Nanobody swaps against ribosomal protein bS6

The target was small ribosomal subunit protein bS6 from candidate-phyla bacteria: MIMKKYELTILFAKDNKEAESATTAILKGLGVKKIKSNSWGVKPLAYPIKKHTEALYIYFEFEADPKTAKELGLKLKLQENIIRSLLVIAE

The starting nanobody, numbered sequentially rather than by an antibody scheme: QVQLQESGGGLVEAGGSLRLSCLGSGLFRYIFEVGWFRQAPGKEREFVASIAWYGDDTNYADSVKGRFTISRDNAKNTVYLQMSSLKPEDTAVYYCAGIVAISGDVWGQGTQVTVSS

Predicted structure:
Amino acid sequence: MIMKKYELTILFAKDNKEAESATTAILKGLGVKKIKSNSWGVKPLAYPIKKHTEALYIYFEFEADPKTAKELGLKLKLQENIIRSLLVIAE
Amino acid sequence: QVQLQESGGGLVEAGGSLRLSCLGSGLFRYIFEVGWFRQAPGKEREFVASIAWYGDDTNYADSVKGRFTISRDNAKNTVYLQMSSLKPEDTAVYYCAGIVAISGDVWGQGTQVTVSS
Repeated sequence: MIMKKYELTILFAKDNKEAESATTAILKGLGVKKIKSNSWGVKPLAYPIKKHTEALYIYFEFEADPKTAKELGLKLKLQENIIRSLLVIAE
Repeated sequence: QVQLQESGGGLVEAGGSLRLSCLGSGLFRYIFEVGWFRQAPGKEREFVASIAWYGDDTNYADSVKGRFTISRDNAKNTVYLQMSSLKPEDTAVYYCAGIVAISGDVWGQGTQVTVSS
């Protein structure tokens, strides 16, 4: 099983106080390794996305195999409280 | 550092068509969204259209629905704005903008579109 480093950026509604912990729980439930997270705070958006004019930016790094990363992407699409998410392979 | 560069502007007769391009470079893998805006002299910049870089979401201002189409080519890091049925009211400097995952907004320098009557 080949582990890769991933970066995940999620945009949440500005008032979502449980965003980071809820996402961390999903990551832990999938068994990803070396989770690091950082909140970049609420930032204005150049234009509204799903009627939000600003968003809470939460950033994660972790290690996972590609199959687990694909499963994470599917689980994130089911989360109603996420405005946008972007999962990319780090170098 | 995501960078955006517009091209394809010019002079066109009313009723005509024009395609604008927005070329992305740098750390473009972190882009969420690309949007088009326009600003006519003496007016505030206004939203025209946007497209998610991943997925199928597009949005249009009411004033351009049915006439403008936004699209993308992920292999070329390019977003297009196909403008049809152009009106003198569409005359403006058109800007592309990006919403970037690891930073704030990024803006291009603009391209002039002039629609003659």

All structures and binding effects here were predicted by computer, not measured.

The first round tried E33D in the nanobody's CDR1. Glu33 had hydrogen-bonded to target Tyr47, rested against Tyr47 and Ile49, and formed a salt bridge with Arg84. The variant was predicted to outperform the starting nanobody and became the working design. Asp33 kept the salt bridge and the Tyr47 packing but gave up the hydrogen bond and Ile49. A shorter acid may hold its charge in place with less flexibility, though the contacts alone did not explain the gain.

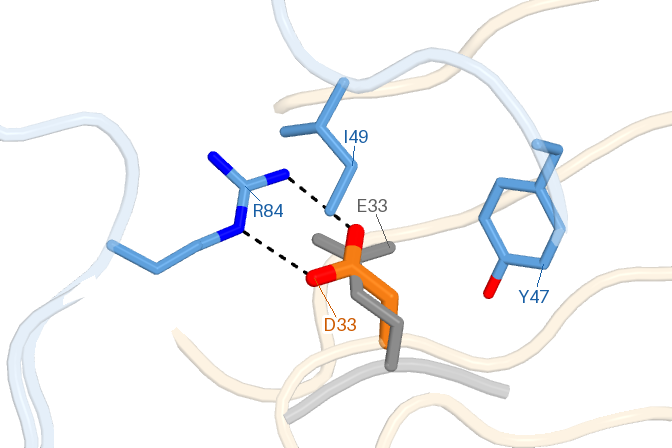
E33D beside target Tyr47, Ile49 and Arg84, with the old side chain gray, the new one orange and the target's residues blue. These views use one predicted model apiece and draw its polar contacts as dashes; only those that persist from model to model count as bonds in the text.

Next came S50Q/N59T in CDR2, where Ser50 lay against target Tyr47 and Asn59 had no lasting contact. The predicted call was reduced binding. Gln50 still met Tyr47, and Thr59 stayed off the target. The longer glutamine may have been an awkward fit beside the ring, but either swap could have been responsible.

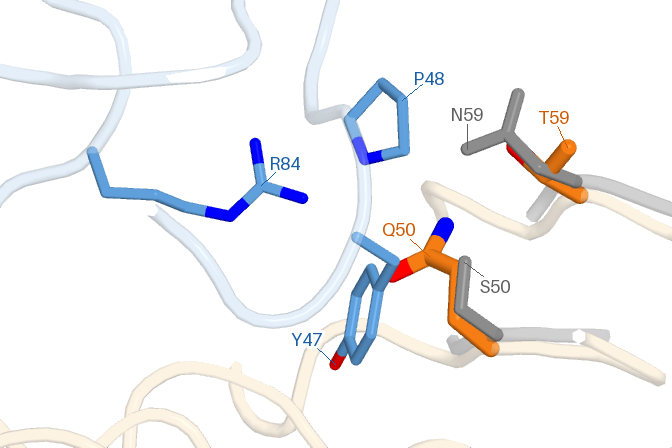
S50Q/N59T with target Tyr47, Pro48 and Arg84.

R29Y/D33S changed two CDR1 residues: Arg29, which leaned on target Val88, and Asp33, which met Tyr47 and Arg84. When it was modeled, the complex was severely destabilized. No reliable pose emerged, so there were no new contacts to read. Serine cannot form a salt bridge with Arg84, a plausible cause, although Tyr29 may have contributed.

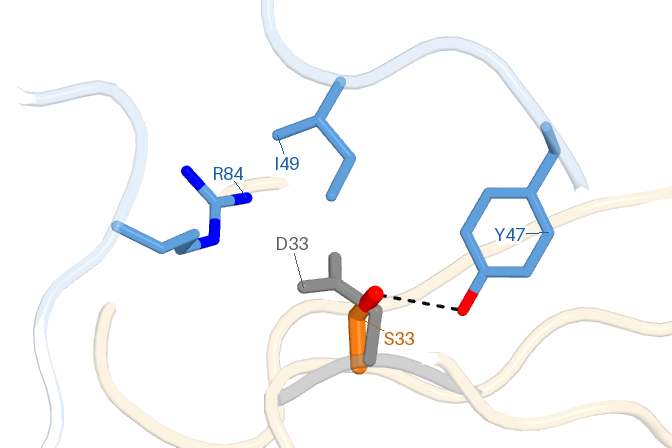
D33S with target Tyr47, Ile49 and Arg84.

G35W/Y54D replaced CDR1's Gly35, whose backbone hydrogen-bonded to target Tyr47, and CDR2's Tyr54, which sat on Leu86. Its predicted binding fell below the working design's. Trp35 reached target Ala46, Tyr47 and Ile49, and Asp54 paired with Lys77 instead of covering Leu86. Meanwhile, the nanobody's Asp33, Val34 and Ser50 all lost their hold on Tyr47, suggesting that the bulky tryptophan made its contacts at its neighbors' expense.

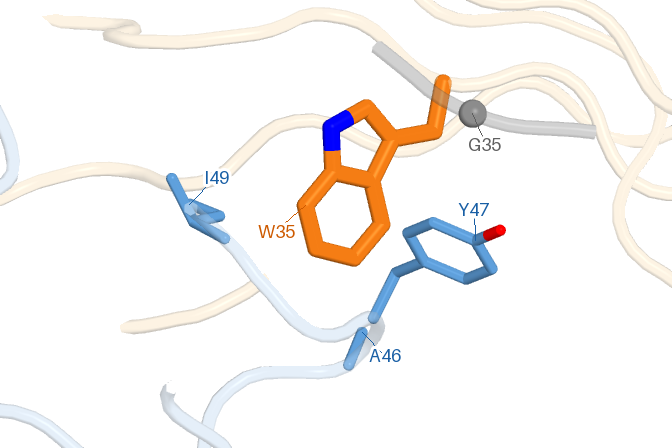
G35W with target Ala46, Tyr47 and Ile49.

In F28T/I102L, CDR1's Phe28 had no consistent target contact, and CDR3's Ile102 only grazed target Trp40. The prediction was weaker binding. Leu102 settled against Trp40, while Thr28 remained out of contact. The contacts did not account for the drop; Phe28 might have helped shape its loop.

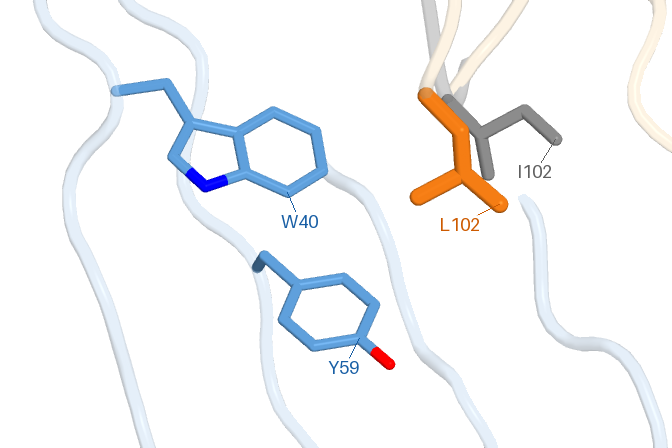
I102L with target Trp40 and Tyr59.

D33A/A101F removed the acid that met target Tyr47 and Arg84 and enlarged CDR3's Ala101, which rested on Thr9. The modeled complex was far less stable, and the nanobody found no dependable placement. Losing the salt bridge and forcing a ring into an alanine's space were both plausible causes.

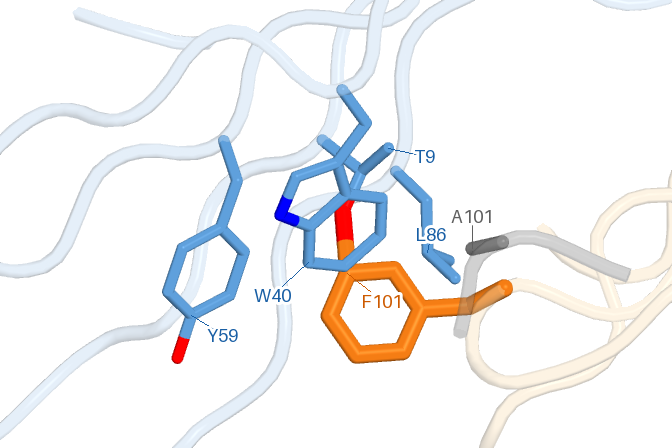
A101F with target Thr9, Trp40, Tyr59 and Leu86.

Y30H/S50R followed. CDR1's Tyr30 had hydrogen-bonded to target Glu7 and lain against Val88, while Ser50 touched Tyr47. The variant was predicted to bind far worse than the working design, and its pose was too uncertain to interpret. Histidine may have been too short to stand in for tyrosine, and arginine would have brought bulk and positive charge near target Arg84.

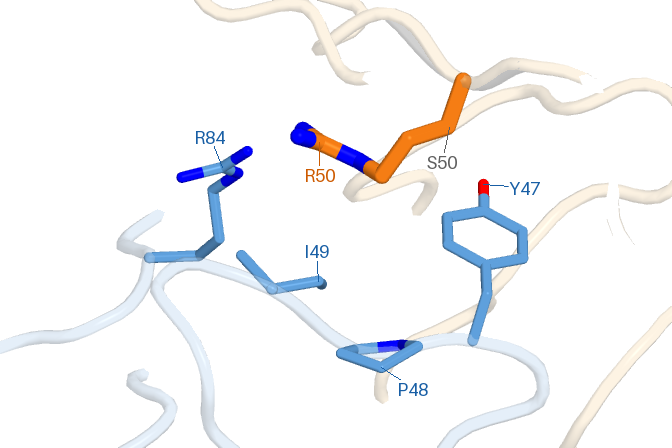
S50R, laid onto the earlier design's pose, with target Tyr47, Pro48, Ile49 and Arg84.

The next round was A52E/D105N. CDR2's Ala52 just brushed target Arg84, and CDR3's Asp105 rested on Ala46 and hydrogen-bonded to its backbone. The predicted call was enhanced binding, and both swaps entered the working design. Glu52 packed against Arg84 and formed a salt bridge with it, while the nanobody's Asp57 stopped packing there. Asn105 kept the Ala46 contacts, touched Leu45 and added a hydrogen bond to the backbone of Pro44. Unlike aspartate, asparagine can donate a hydrogen bond to a backbone carbonyl, which probably suited this target loop. Either swap could have supplied the gain.

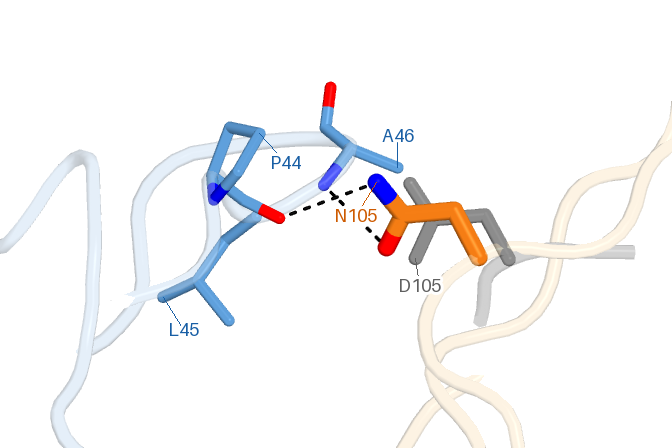
D105N with target Pro44, Leu45 and Ala46.

F28T/I102L was then tried on the updated design, where Phe28 still had no regular partner and Ile102 still skimmed target Trp40. The modeled complex was essentially unaffected, and the working design stayed as it was. Leu102 now touched both Trp40 and Tyr59 of the target, and Thr28 again made no steady contact. Extra packing here had come with no predicted benefit in either background.

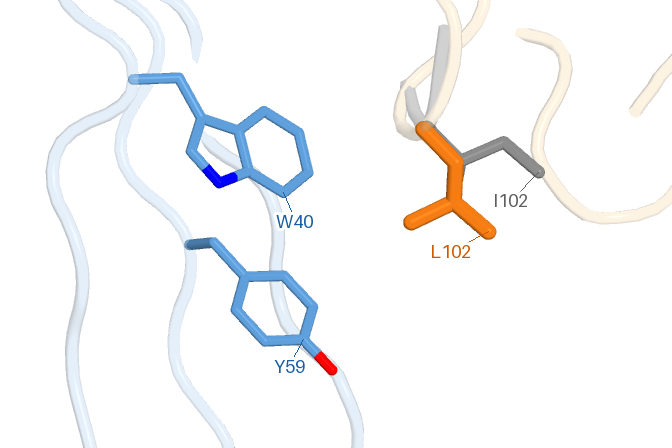
I102L in the updated design, with target Trp40 and Tyr59.

Y30R/E52A replaced the tyrosine touching target Glu7 and Val88 and the glutamate paired with Arg84. In the predictions, it underperformed the working design. Arg30 formed a salt bridge with Glu7, but Val88 lost both Tyr30 and Arg29, and Ala52 hardly reached Arg84. Nanobody Asp33 gained a hydrogen bond to target Tyr47, and nanobody Trp53 met Leu86. The new contacts apparently could not make up for the lost ring packing, the lost Glu52 bridge, or both.

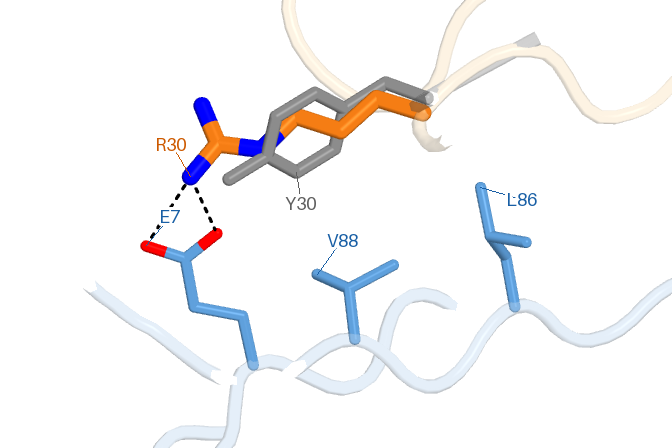
Y30R with target Glu7, Leu86 and Val88.

S50V changed only the serine beside target Tyr47. The predicted call was reduced binding. Valine still touched Tyr47, but nanobody Val34 lost its backbone hydrogen bond to that residue, and nanobody Ile99 came off target Ile49. Even a modest branched side chain seemed to disturb the fit. Together with the glutamine and arginine variants, this suggested that position 50 had little room to spare.

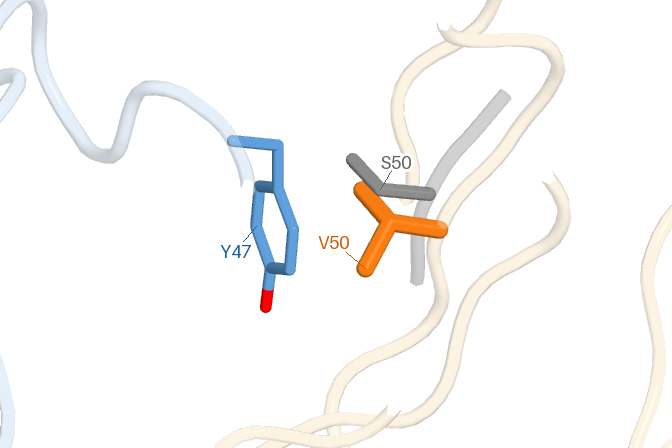
S50V with target Tyr47.

E52A/A97V removed Glu52's salt bridge to target Arg84 and enlarged Ala97, a CDR3 residue with no persistent contact. When it was modeled, the complex was stabilized, and this became the working design. Val97 nestled against target Ala46 and Tyr47, and framework Phe37 also reached Ala46. Asp33 traded its Tyr47 contact for Ile49, Asn105 left Leu45, and Ala52 made only glancing contact with Arg84. Valine plausibly filled a hydrophobic gap, though it was not tested alone. The Glu52 bridge was evidently dispensable in this setting.

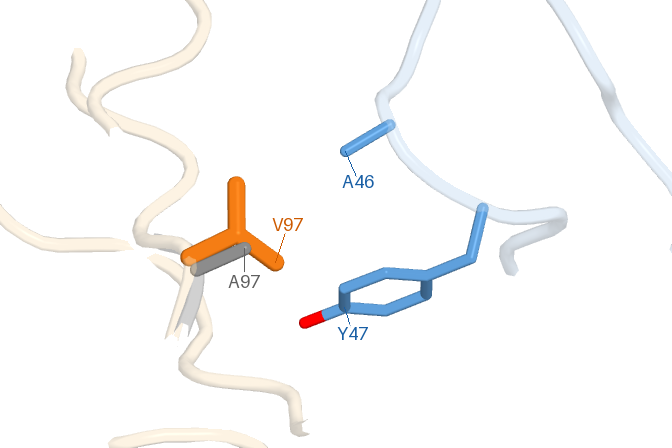
A97V with target Ala46 and Tyr47.

F32Q/I99L came next. CDR1's Phe32 had spread across Thr9, Leu11, Arg84, Ser85 and Leu86 on the target's strands, and CDR3's Ile99 lay against Leu45, Tyr47 and Ile49. Predicted binding fell far short of the working design's. Gln32 retained only Leu86, and Leu99 only Leu45. Nanobody Asp33 gained packing on Arg84, and Ile102 on Trp40, but both hydrophobic patches were largely uncovered, the likely cost. Even leucine, an isomer of isoleucine, did not reproduce its fit in this variant.

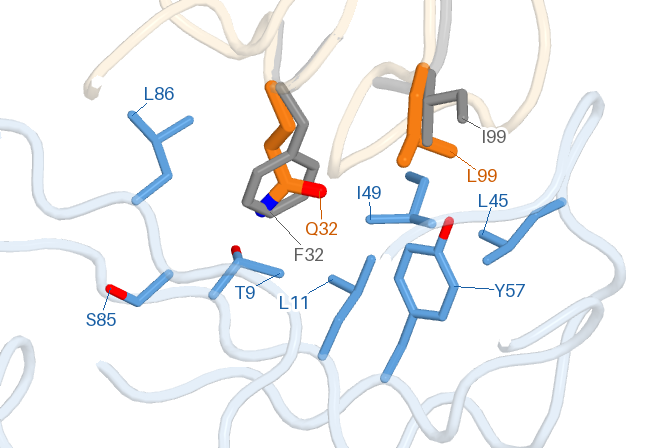
F32Q/I99L with target Thr9, Leu11, Leu45, Ile49, Tyr57, Ser85 and Leu86.

Y30L/F32Y altered the nanobody's ring on target Glu7 and Val88 and its ring on the patch around Leu11. The predicted call was sharply reduced binding. Leu30 lost Glu7 and Val88 and merely brushed Leu86. Tyr32 kept most of the phenylalanine's contacts, exchanging Ser85 for target Tyr57. Elsewhere, nanobody Ile102 met Trp40 and Phe37 left Ala46. Losing the Glu7 hydrogen bond probably hurt, and the added hydroxyl at 32 may have suited its largely nonpolar surroundings poorly.

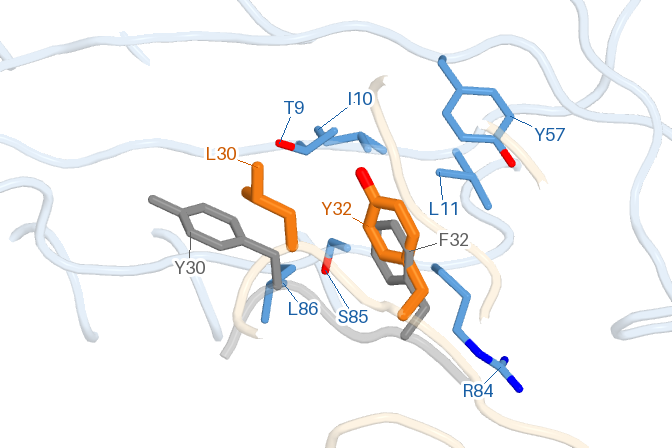
F32Y/Y30L with target Thr9, Ile10, Leu11, Tyr57, Arg84, Ser85 and Leu86.

Y30A/Y54F trimmed the tyrosine at target Glu7 and Val88 and took the hydroxyl off the one on Leu86. The modeled complex was destabilized. Phe54 stayed on Leu86 and Asp33 regained target Tyr47, but Ala30 made only a faint contact with Leu86. That made position 30 the likelier culprit, consistent with the other variants that had replaced Tyr30.

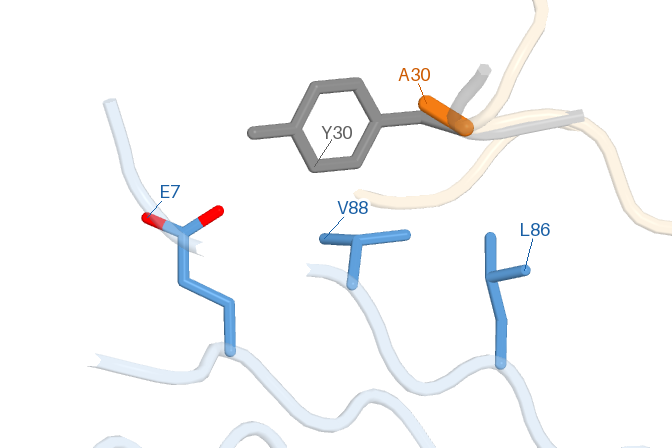
Y30A with target Glu7, Leu86 and Val88.

Y54V/I99S shrank Tyr54, on target Leu86, and Ile99, on Leu45, Tyr47 and Ile49. The variant was predicted to underperform the working design by a wide margin. Val54 no longer held the target, and Ser99 scarcely reached Tyr47. Nanobody Phe32 slid from Thr9 and Ser85 toward target Tyr57, and Asn105 lost its bond to Pro44, although Asp33 gained packing and a hydrogen bond at Tyr47. Removing so much nonpolar surface probably let the whole interface shift.

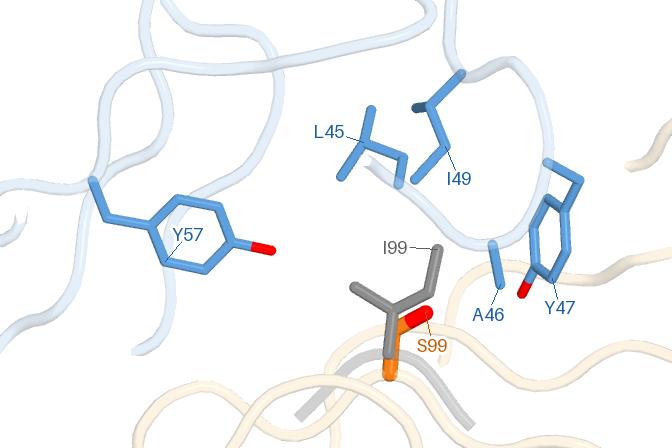
I99S with target Leu45, Ala46, Tyr47, Ile49 and Tyr57.

R29S/N105D shortened the arginine on target Val88 and replaced the asparagine bonded to the backbone of Pro44 and Ala46. The prediction was reduced binding. Ser29 only skimmed Leu86 and Val88. Asp105 held Ala46 but lost Pro44, and nanobody Phe37 slipped off Ala46. This fit the idea that position 105 benefits from a hydrogen-bond donor, though the loss of Arg29 could also explain it.

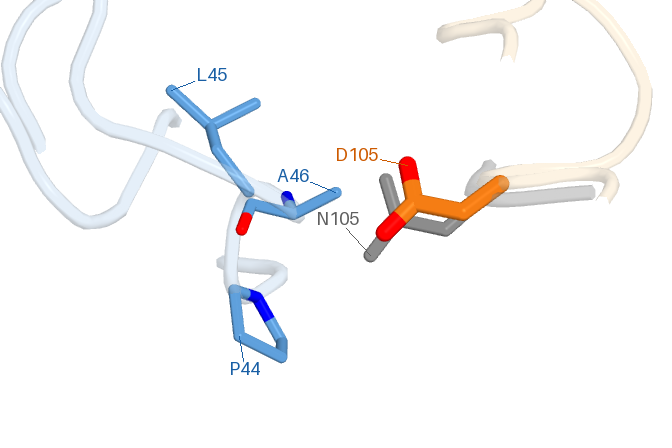
N105D with target Pro44, Leu45 and Ala46.

V97T/A101M changed two CDR3 residues, the valine on target Ala46 and Tyr47 and the alanine on Thr9. In the model, the complex was strongly destabilized. Thr97 kept only Tyr47, while Met101 touched Thr9 and extended to target Tyr59. Nanobody Asp33 moved from Ile49 to Tyr47, and Ile102 met Trp40. A hydroxyl may have been unwelcome in the valine's niche, and methionine, like phenylalanine earlier, may have been too large for position 101.

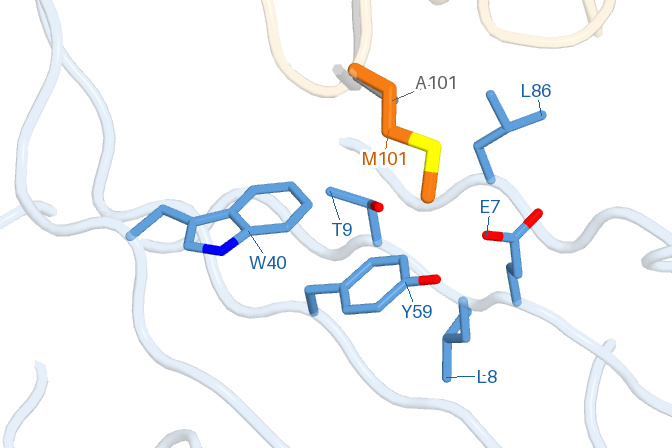
A101M with target Glu7, Leu8, Thr9, Trp40, Tyr59 and Leu86.

D33Y replaced the aspartate that touched target Ile49 and formed a salt bridge with Arg84. The variant's predicted binding was far below the working design's. Tyr33 lay against Tyr47, Ile49 and Arg84 and even hydrogen-bonded to Arg84, but the salt bridge was gone and nanobody Val97 lost Ala46. Crowding may have played a part, yet variants with the small serine and alanine had also fared very poorly, pointing to the missing negative charge as the common factor.

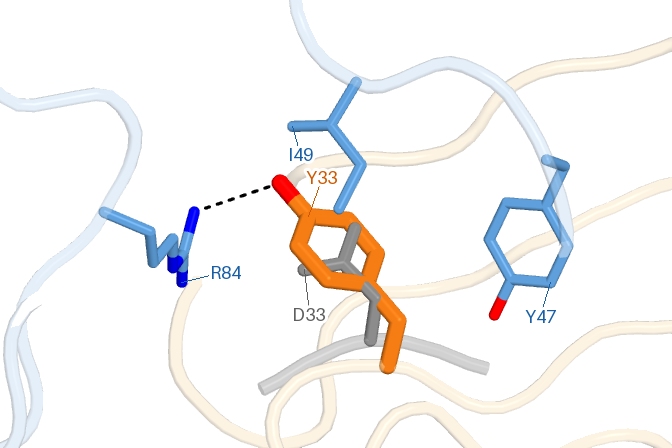
D33Y with target Tyr47, Ile49 and Arg84.

The best design overall was the working design left by the E52A/A97V round. It differed from the start by E33D/A97V/D105N and was predicted to bind far better, with a confidently modeled interface.

Its sequence was: QVQLQESGGGLVEAGGSLRLSCLGSGLFRYIFDVGWFRQAPGKEREFVASIAWYGDDTNYADSVKGRFTISRDNAKNTVYLQMSSLKPEDTAVYYCVGIVAISGNVWGQGTQVTVSS

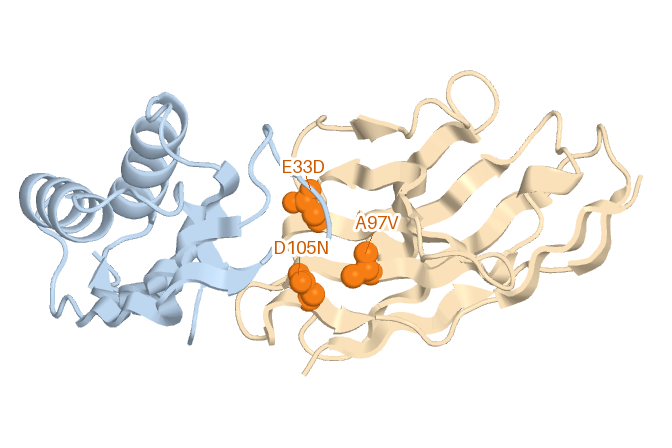
The whole final complex, with the target pale blue, the nanobody pale orange and the side chains that differ from the start as orange spheres.

For this target, the predictions favored a nanobody that covered two largely hydrophobic areas and placed an acid against Arg84. On the target's strands, that meant phenylalanine at nanobody position 32 over Thr9, Leu11 and Leu86, tyrosine at 30 to bond with Glu7 and cover Val88, Arg29 alongside on Val88, and an aromatic ring at 54 on Leu86. Target Arg84 paired with nanobody Asp33 and Asp57. Aspartate was the best residue tried at 33, while a further acid at 52 was optional.

Around the target's Pro44 to Ile49 stretch, the predictions favored isoleucine at 99, valine at 97 and asparagine at 105 for backbone hydrogen bonds, with framework Phe37 and Phe47 and the backbone of Val34 also holding target Tyr47. They argued against removing the charge at 33, shrinking or adding polarity to the hydrophobic anchors, and adding bulk at Gly35, Ser50 or Ala101. Most of these preferences came from paired swaps, so those at 33 and 50, which were tested alone, had the most direct support.